# A helical minibinder against a DUF1349 protein

The starting design is a 72-residue minibinder that rests two helices and its C-terminal tail against strands and loops of its target, a DUF1349 domain-containing protein from Bacilli. Every structure and outcome here is computed, with nothing measured at the bench.

Target sequence: MAKPTLLEEKFESKELNSLLQWRVEPQKWFIDTQSSQLVLNTDPKTDFWQKTHYGFENDNGHFLYMKTEKNFRMTTKVKAQPNAKYDHAGLMIRYSKDVWVKTSLEYITNSLSKLGVVVTNQGFSDWSTQYVQDKDIDLYFRISRIAQNCYIDFSWDGEEWMQMRIAHLDIPDDSPISAGLFACSPQGKDQTVRFDFLTIEELSSDPNEAYL

Starting design: GIEELRKELNQLGQEFYYMVEEYGEKNPESDSLLQRAMAIVKNGTEEELREMIKEVRKELDALYEKYGVEEF

A model of the two together, with the target as the first chain:
């Protein structure tokens, strides 16, 4: 069954879809209409993290998003060109600085990156990771939101999906939530990030749709 | 204002943490400095924030010099 579309942004025009807005807009971004990509360079010292470990709080990552109260599946394809440790980019859903999820490939060294998910509830971040040996790979990310639950998957090819995490979000039922693309350079700057599209499709309340 | 000082100390504390982790400088003294800095971010007066910023900056600069790291 075809899913209703809440957003289809293919980056084929010089202007973003009017439903999208920036939180912490990067100083440098544009739409490359020849490649149909959103291209951005990260500003320095940008991150999303709340407290866990030593108590740091960062809520200044770049976030291009729309807001919706509906259940949805959000998908993108991203390639980052990291140049400093902890550079990362991917998908985010955000209710507040204290309740959100991000998923990304995070650069550590040229031969080691962390593919993972950070879930933040009640102002405490929880990070799950797995190691990937390459830094400059295309990845598809997908987050499905059904009420207070989210389902986070990645794919090498956009066809076969591997689940990384199921998480609860500590939000009221049917709350509006922001969903979109994010990028960060916590220690560095000027990571080039390319996104090929952003799609957001409406889901029903049936949790089995997160697996379809 | 005080909120700007809190953000500055939070950032310096994080940069200090990254340096001690990267170069194996984690020890009781660095842990104590970081814990005190983050407590002051949370609960410090403007004077305490200003003094802790100076202390963390001094230690961070010493690490940058020791390991030949350029601040951005």
């Amino acid at each position: 069954m075809a899913k209703p579309t809440l957003l289809e942004e293919k980056f084929e025009s010089k202007e973003l879809n009017s439903l999208l807005q920036w939180r912490v807009e990067p100083q440098k971004w544009f739409i490359d209409t020849q490649s149909s990509q959103l291209v951005l360079n990260t500003d320095p010292k940008t991150d999303f993290w709340q407290k866990t470990h030593y108590g740091f709080e960062n809520d200044n990552g770049h976030f291009l998003y729309m807001k919706t109260e509906k259940n949805f599946r959000m998908t993108t394809k991203v390639k980052a060109q990291p140049n400093a440790k902890y550079d990362h980019a991917g998908l985010m859903i955000r209710y507040s600085k204290d309740v959100w999820v991000k998923t990304s490939l995070e650069y550590i060294t040229n031969s080691l990156s962390k593919l993972g998910v950070v879930v933040t509830n009640q102002g405490f971040s929880d990070w799950s990771t797995q190691y990937v040996q390459d830094k400059d790979i295309d990845l598809y990310f997908r987050i499905s939101r059904i009420a207070q639950n989210c389902y986070i998957d990645f794919s090498w090819d956009g066809e076969e999906w591997m689940q990384m995490r199921i998480a609860h979000l500590d939000i009221p039922d049917d709350s509006p939530i922001s969903a979109g693309l994010f990028a960060c350079s916590p220690q560095g700057k000027d990571q080039t990030v390319r996104f090929d599209f952003l799609t957001i499709e409406e889901l029903s309340s049936d949790p089995n749709e997160a697996y379809l | 204002g005080i909120e700007e000082l809190r953000k500055e100390l939070n950032q310096l504390g994080q940069e200090f943490y990254y340096m001690v982790e990267e170069y194996g400088e984690k020890n009781p003294e660095s842990d104590s400095l970081l814990q005190r800095a983050m407590a002051i971010v949370k609960n410090g007066t403007e004077e305490e924030l200003r003094e802790m910023i100076k202390e963390v900056r001094k230690e961070l600069d010493a690490l940058y010099e020791k390991y030949g790291v350029e601040e951005f």

On binder helix 1, N10 hydrogen-bonds to the backbone of target E57, Q14 touches target F56 and hydrogen-bonds to N58, and Y17 lies against target H53, Y54 and F56. Binder Y18 meets target Y86 and Q187, while binder E15 and E22 form salt bridges with target K45 and K85, respectively.

From helix 2, L34 contacts target Y54 and F56, and M38 also covers F56. Between the helices, binder K26 hydrogen-bonds to target Y54. The tail's F72 nestles among target P44, K45, Q187 and G188. Each mutant is built on and compared with the baseline, the best design so far.

## Around target Y54 and F56

The first mutant, G13→E/Y17→Q on helix 1, scores below the starting design. Binder G13 only grazes target F56, whereas Y17 spreads its ring across the aromatic patch. The model cannot place the mutant reliably, so the cause is an inference: losing the ring, adding a charge beside F56, or both.

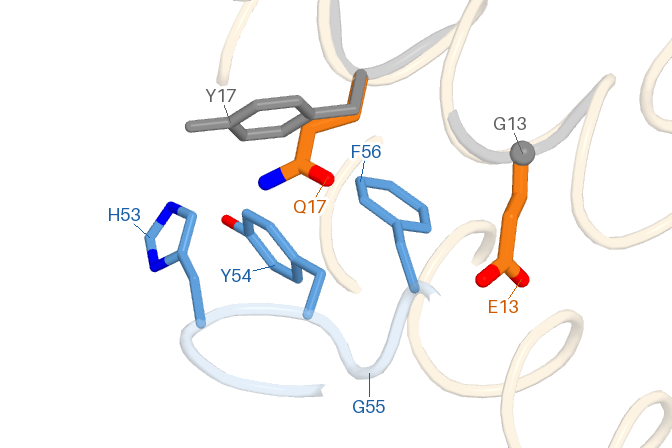
G13→E/Y17→Q is laid onto the earlier pose near target H53, Y54, G55 and F56, with old side chains gray, new ones orange and target residues blue. The close-ups each come from a single predicted structure, whose polar contacts are dashed; the text counts only contacts that most of the models share.

K26→I/L34→Y is predicted to destabilize the complex. Isoleucine cannot make the lysine's hydrogen bond to target Y54, and tyrosine may be too bulky for the leucine's place against Y54 and F56. Without a trustworthy pose, neither idea can be checked.

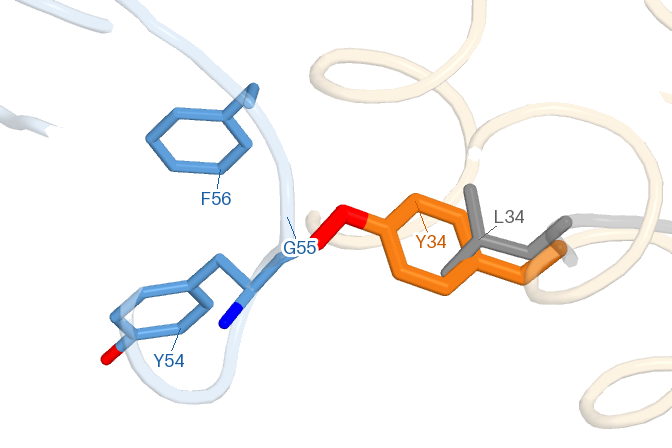
L34→Y is shown beside target Y54, G55 and F56.

L34→I/Q35→R, on helix 2, is expected to enhance affinity and becomes the baseline. I34 keeps the leucine's contacts, and R35 lies against target Y54, where glutamine had no lasting partner. Arginine's flat, charged end suits an aromatic ring, although either replacement could be responsible. Elsewhere, binder K26 loses its hydrogen bond, and F72 trades target P44 for K189.

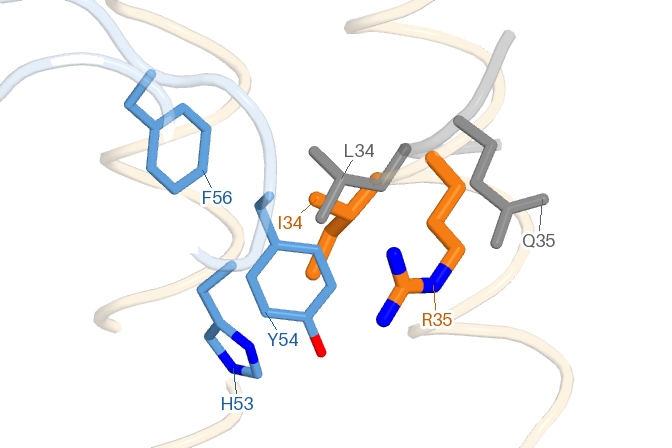
L34→I/Q35→R appears with target H53, Y54 and F56.

At the same positions, I34→F/R35→V scores far below the baseline. The old side chains both touch target Y54, but the mutant's placement is too uncertain to read. Together with the earlier tyrosine, this suggests that binder position 34 has little room for a ring.

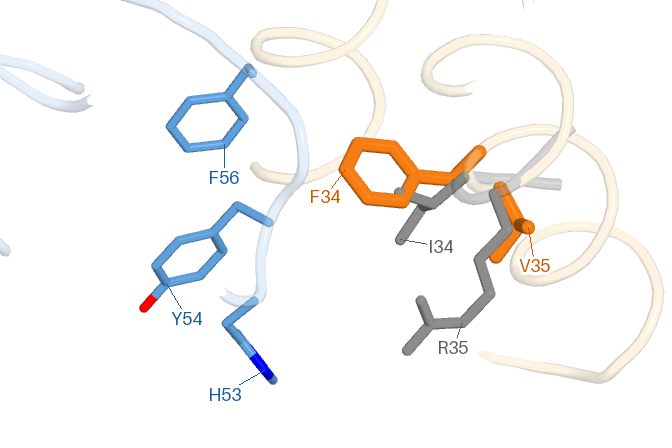
I34→F/R35→V is drawn against target H53, Y54 and F56.

D31→F/R35→V leaves predicted affinity about the same and is not kept. Binder F31 exchanges the aspartate's hydrogen bond to target Y54 for packing, and V35 still reaches that ring. Binder Y17 gains a hydrogen bond to target H53, while I34 loses touch with target F56. Valine's acceptability here points to F34 as the likelier problem in the previous mutant.

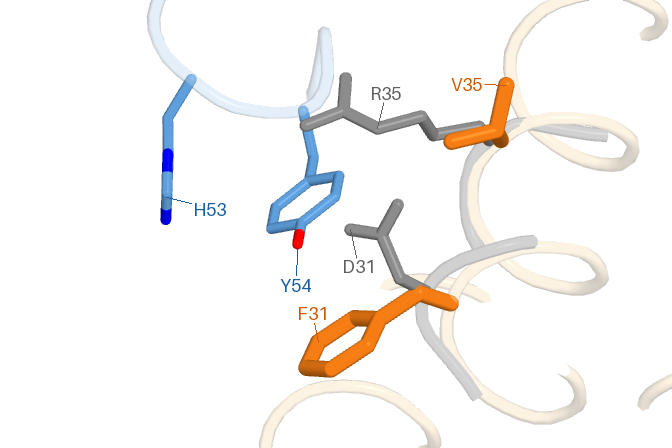
D31→F/R35→V is shown next to target H53 and Y54.

Y17→W scores level with the baseline, so tyrosine stays. Tryptophan preserves the contacts with target Y54 and F56 and extends to Y86. A larger ring evidently fits here, but the extra contact brings no predicted benefit.

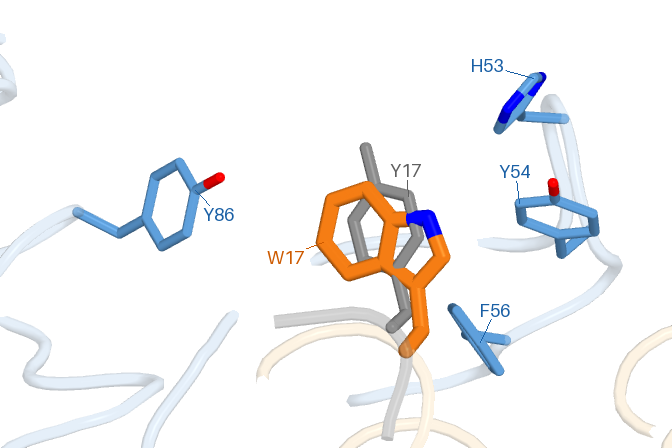
Y17→W appears among target H53, Y54, F56 and Y86.

## Target K45 and the neighboring surfaces

E15→D, on helix 1, is predicted to stabilize the complex and is carried forward. Aspartate keeps the salt bridge to target K45 but gives up the glutamate's packing against it. Meanwhile, binder F72 regains target P44 and forms a backbone hydrogen bond to K45. The shorter acid may hold the lysine in a way that lets the tail settle. Because this replacement comes alone, the gain belongs to it.

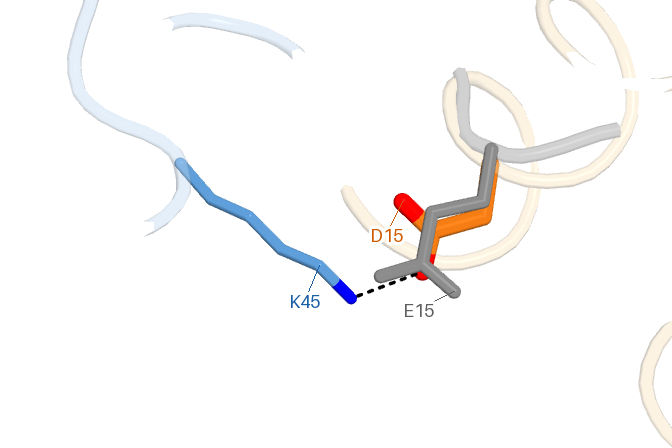
E15→D is drawn with target K45.

With I34→M/R35→M, the design is less likely to bind, by the model. M34 still touches target Y54 and F56, but M35 gives up the arginine's contact with Y54. Farther away, binder Q11 parts from target K45, Y18 parts from target P186, and F72 loses its backbone hydrogen bond. The flexible methionines may seat the whole binder less precisely.

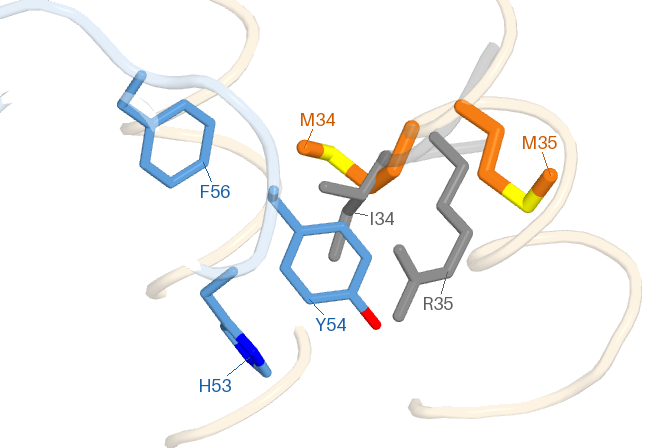
I34→M/R35→M is shown with target H53, Y54 and F56.

## The binder's tail and the target's P186–K189 loop

Y18→H/F72→E is expected to reduce affinity. Binder Y18 spans target Y86, P186 and Q187, of which histidine retains only Q187. E72 forms a salt bridge with target K189 but abandons P44, K45 and G188. Binder E21 also gains polar links to target K85 and Y86, yet these additions apparently cannot repay the lost aromatic packing.

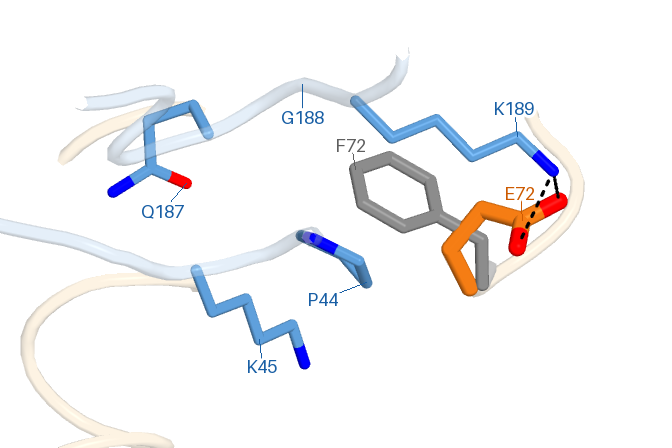
F72→E appears beside target P44, K45, Q187, G188 and K189.

Y17→M/F72→E scores below the baseline. Methionine maintains the contacts with target Y54 and F56, while E72 merely brushes Q187 and K189. New hydrogen bonds from binder E21, K26 and R35 do not compensate. The tail glutamate, shared with the previous mutant, is the natural suspect, though it is never tested alone.

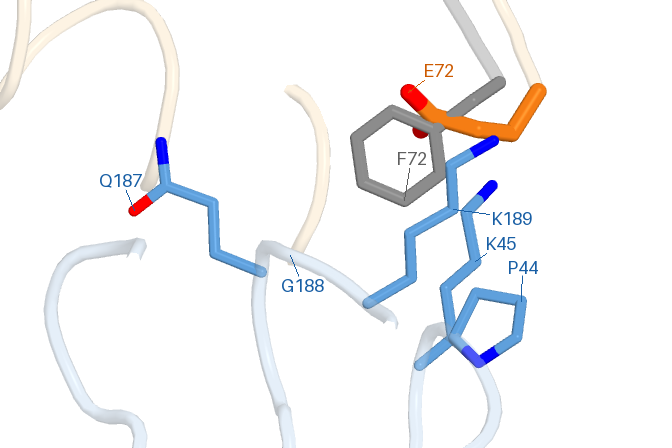
This mutant's F72→E is drawn with target P44, K45 and Q187 through K189.

## Along the helices and tail

G13→A/K26→L makes binding more likely, by the model, and becomes the baseline. Before and after, binder position 13 only skims target F56, and position 26 only skims Y54, so their contacts do not explain the result. Elsewhere, binder E21 gains a hydrogen bond to target Y86, and D31 settles against target Y54. Alanine favors helices more than glycine does and may steady helix 1, but its share is not isolated.

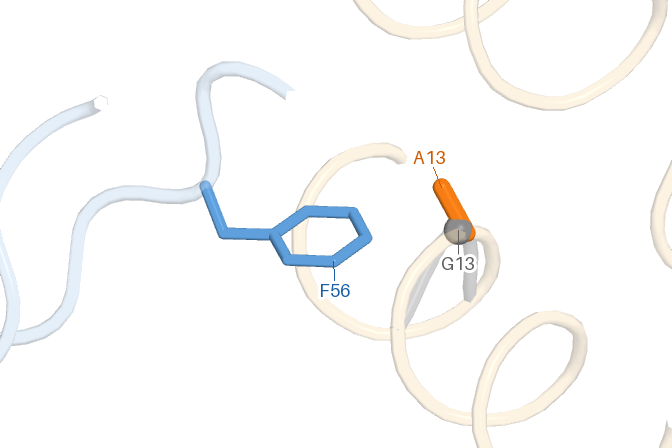
G13→A is shown near target F56.

Q14→D/I34→T is predicted to destabilize the complex. Both new residues keep their predecessors' target partners: F56 and N58 for D14, Y54 and F56 for T34. Binder D15, Y17 and M38 gain contacts, but Y18 loses target P186 and F72 loses its backbone hydrogen bond. A charge and a small polar side chain are plausibly poorer neighbors for the aromatic patch.

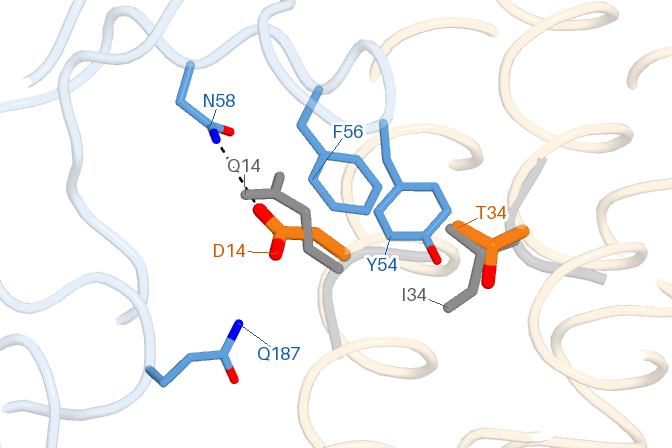
Q14→D/I34→T appears with target Y54, F56, N58 and Q187.

For R35→L/F72→I, expected affinity is essentially unchanged, and the baseline stands. Leucine takes over the arginine's contact with target Y54. Isoleucine holds target K45 and G188, though it lets go of P44, K189 and the backbone hydrogen bond. Nonpolar bulk seems adequate at both positions, at least in combination.

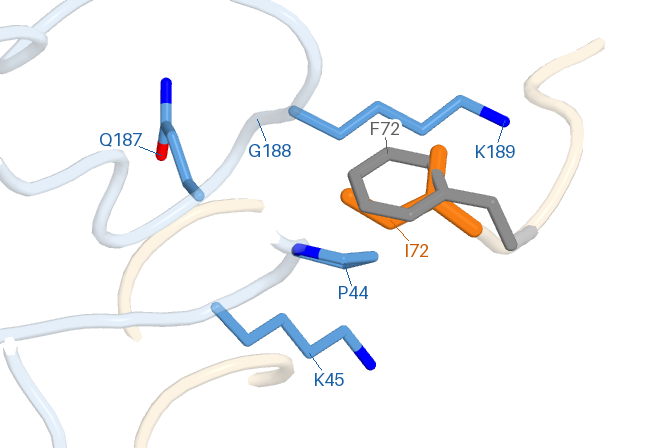
F72→I is drawn among target P44, K45, Q187, G188 and K189.

N10→T/M38→Q is expected to reduce affinity sharply. T10 loses the asparagine's hydrogen bond to the backbone of target E57 and scarcely reaches F56. Q38 still contacts F56 and adds a hydrogen bond to the backbone of target Y54. Binder A13, Y17 and E22 gain contacts, while Q11 leaves target K45. The cost may lie in the missing E57 bond, in an amide displacing methionine beside F56, or in both.

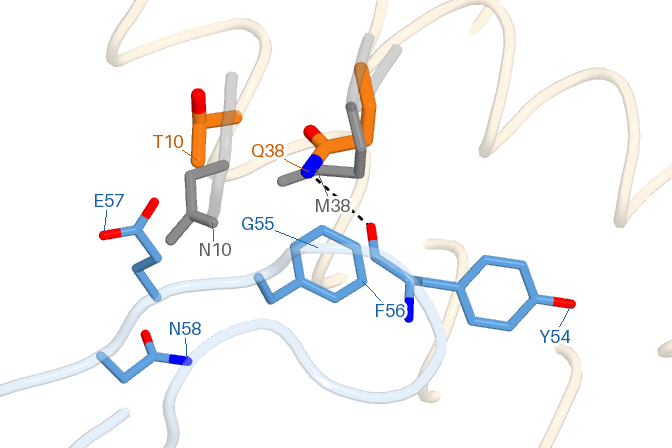
N10→T/M38→Q is shown along target Y54 through N58.

D15→L/L26→D scores far below the baseline. L15 touches target K45 but cannot form the salt bridge. Binder F72 also loses K45, and E21 loses its hydrogen bond to target Y86. D26 has no consistent target contact, where leucine had only a glancing one. The broken charge pair is the most direct explanation, though D26 may contribute.

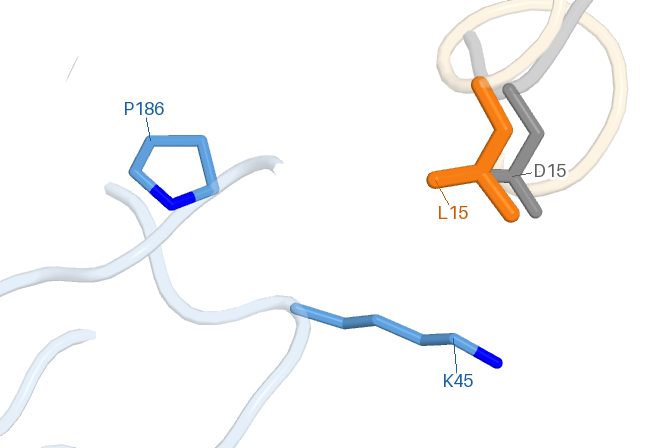
D15→L appears beside target K45 and P186.

## The whole interface

The best design overall carries G13→A/E15→D/K26→L/L34→I/Q35→R. It scores far above the starting design, and its interface is predicted with confidence.

Final design: GIEELRKELNQLAQDFYYMVEEYGELNPESDSLIRRAMAIVKNGTEEELREMIKEVRKELDALYEKYGVEEF

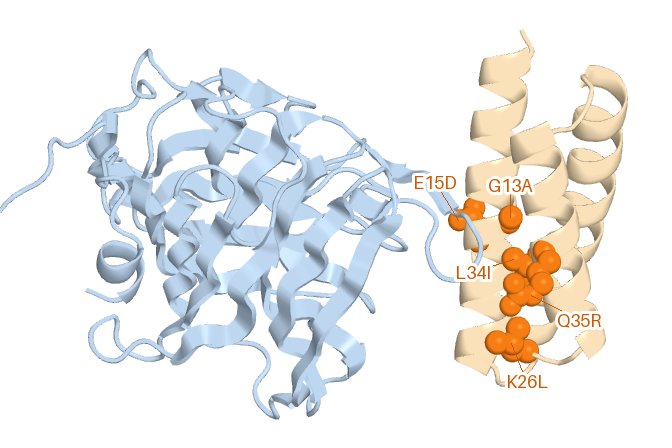
The final complex is shown with the target pale blue, the binder pale orange and side chains that differ from the start as orange spheres.

The predictions favor covering target Y54 and F56 with an aromatic residue at binder position 17, isoleucine at 34, methionine at 38, and a side chain at 35 that reaches Y54, whether arginine, leucine or valine. Around this patch, they favor keeping the hydrogen-bonding amides N10 and Q14, with A13 and L26 at the margin. Target K45 is best met by a short acid at binder position 15, and the target's P186–K189 loop by tyrosine at 18 and a bulky hydrophobic residue at 72.

The warnings are less certain because they come from paired replacements. The predictions disfavor rings at binder position 34, glutamate at 72, loss of the acid at 15 or the asparagine at 10, and more polar side chains in place of those covering target F56. Across these mutants, extra hydrogen bonds are no dependable substitute for well-fitted packing.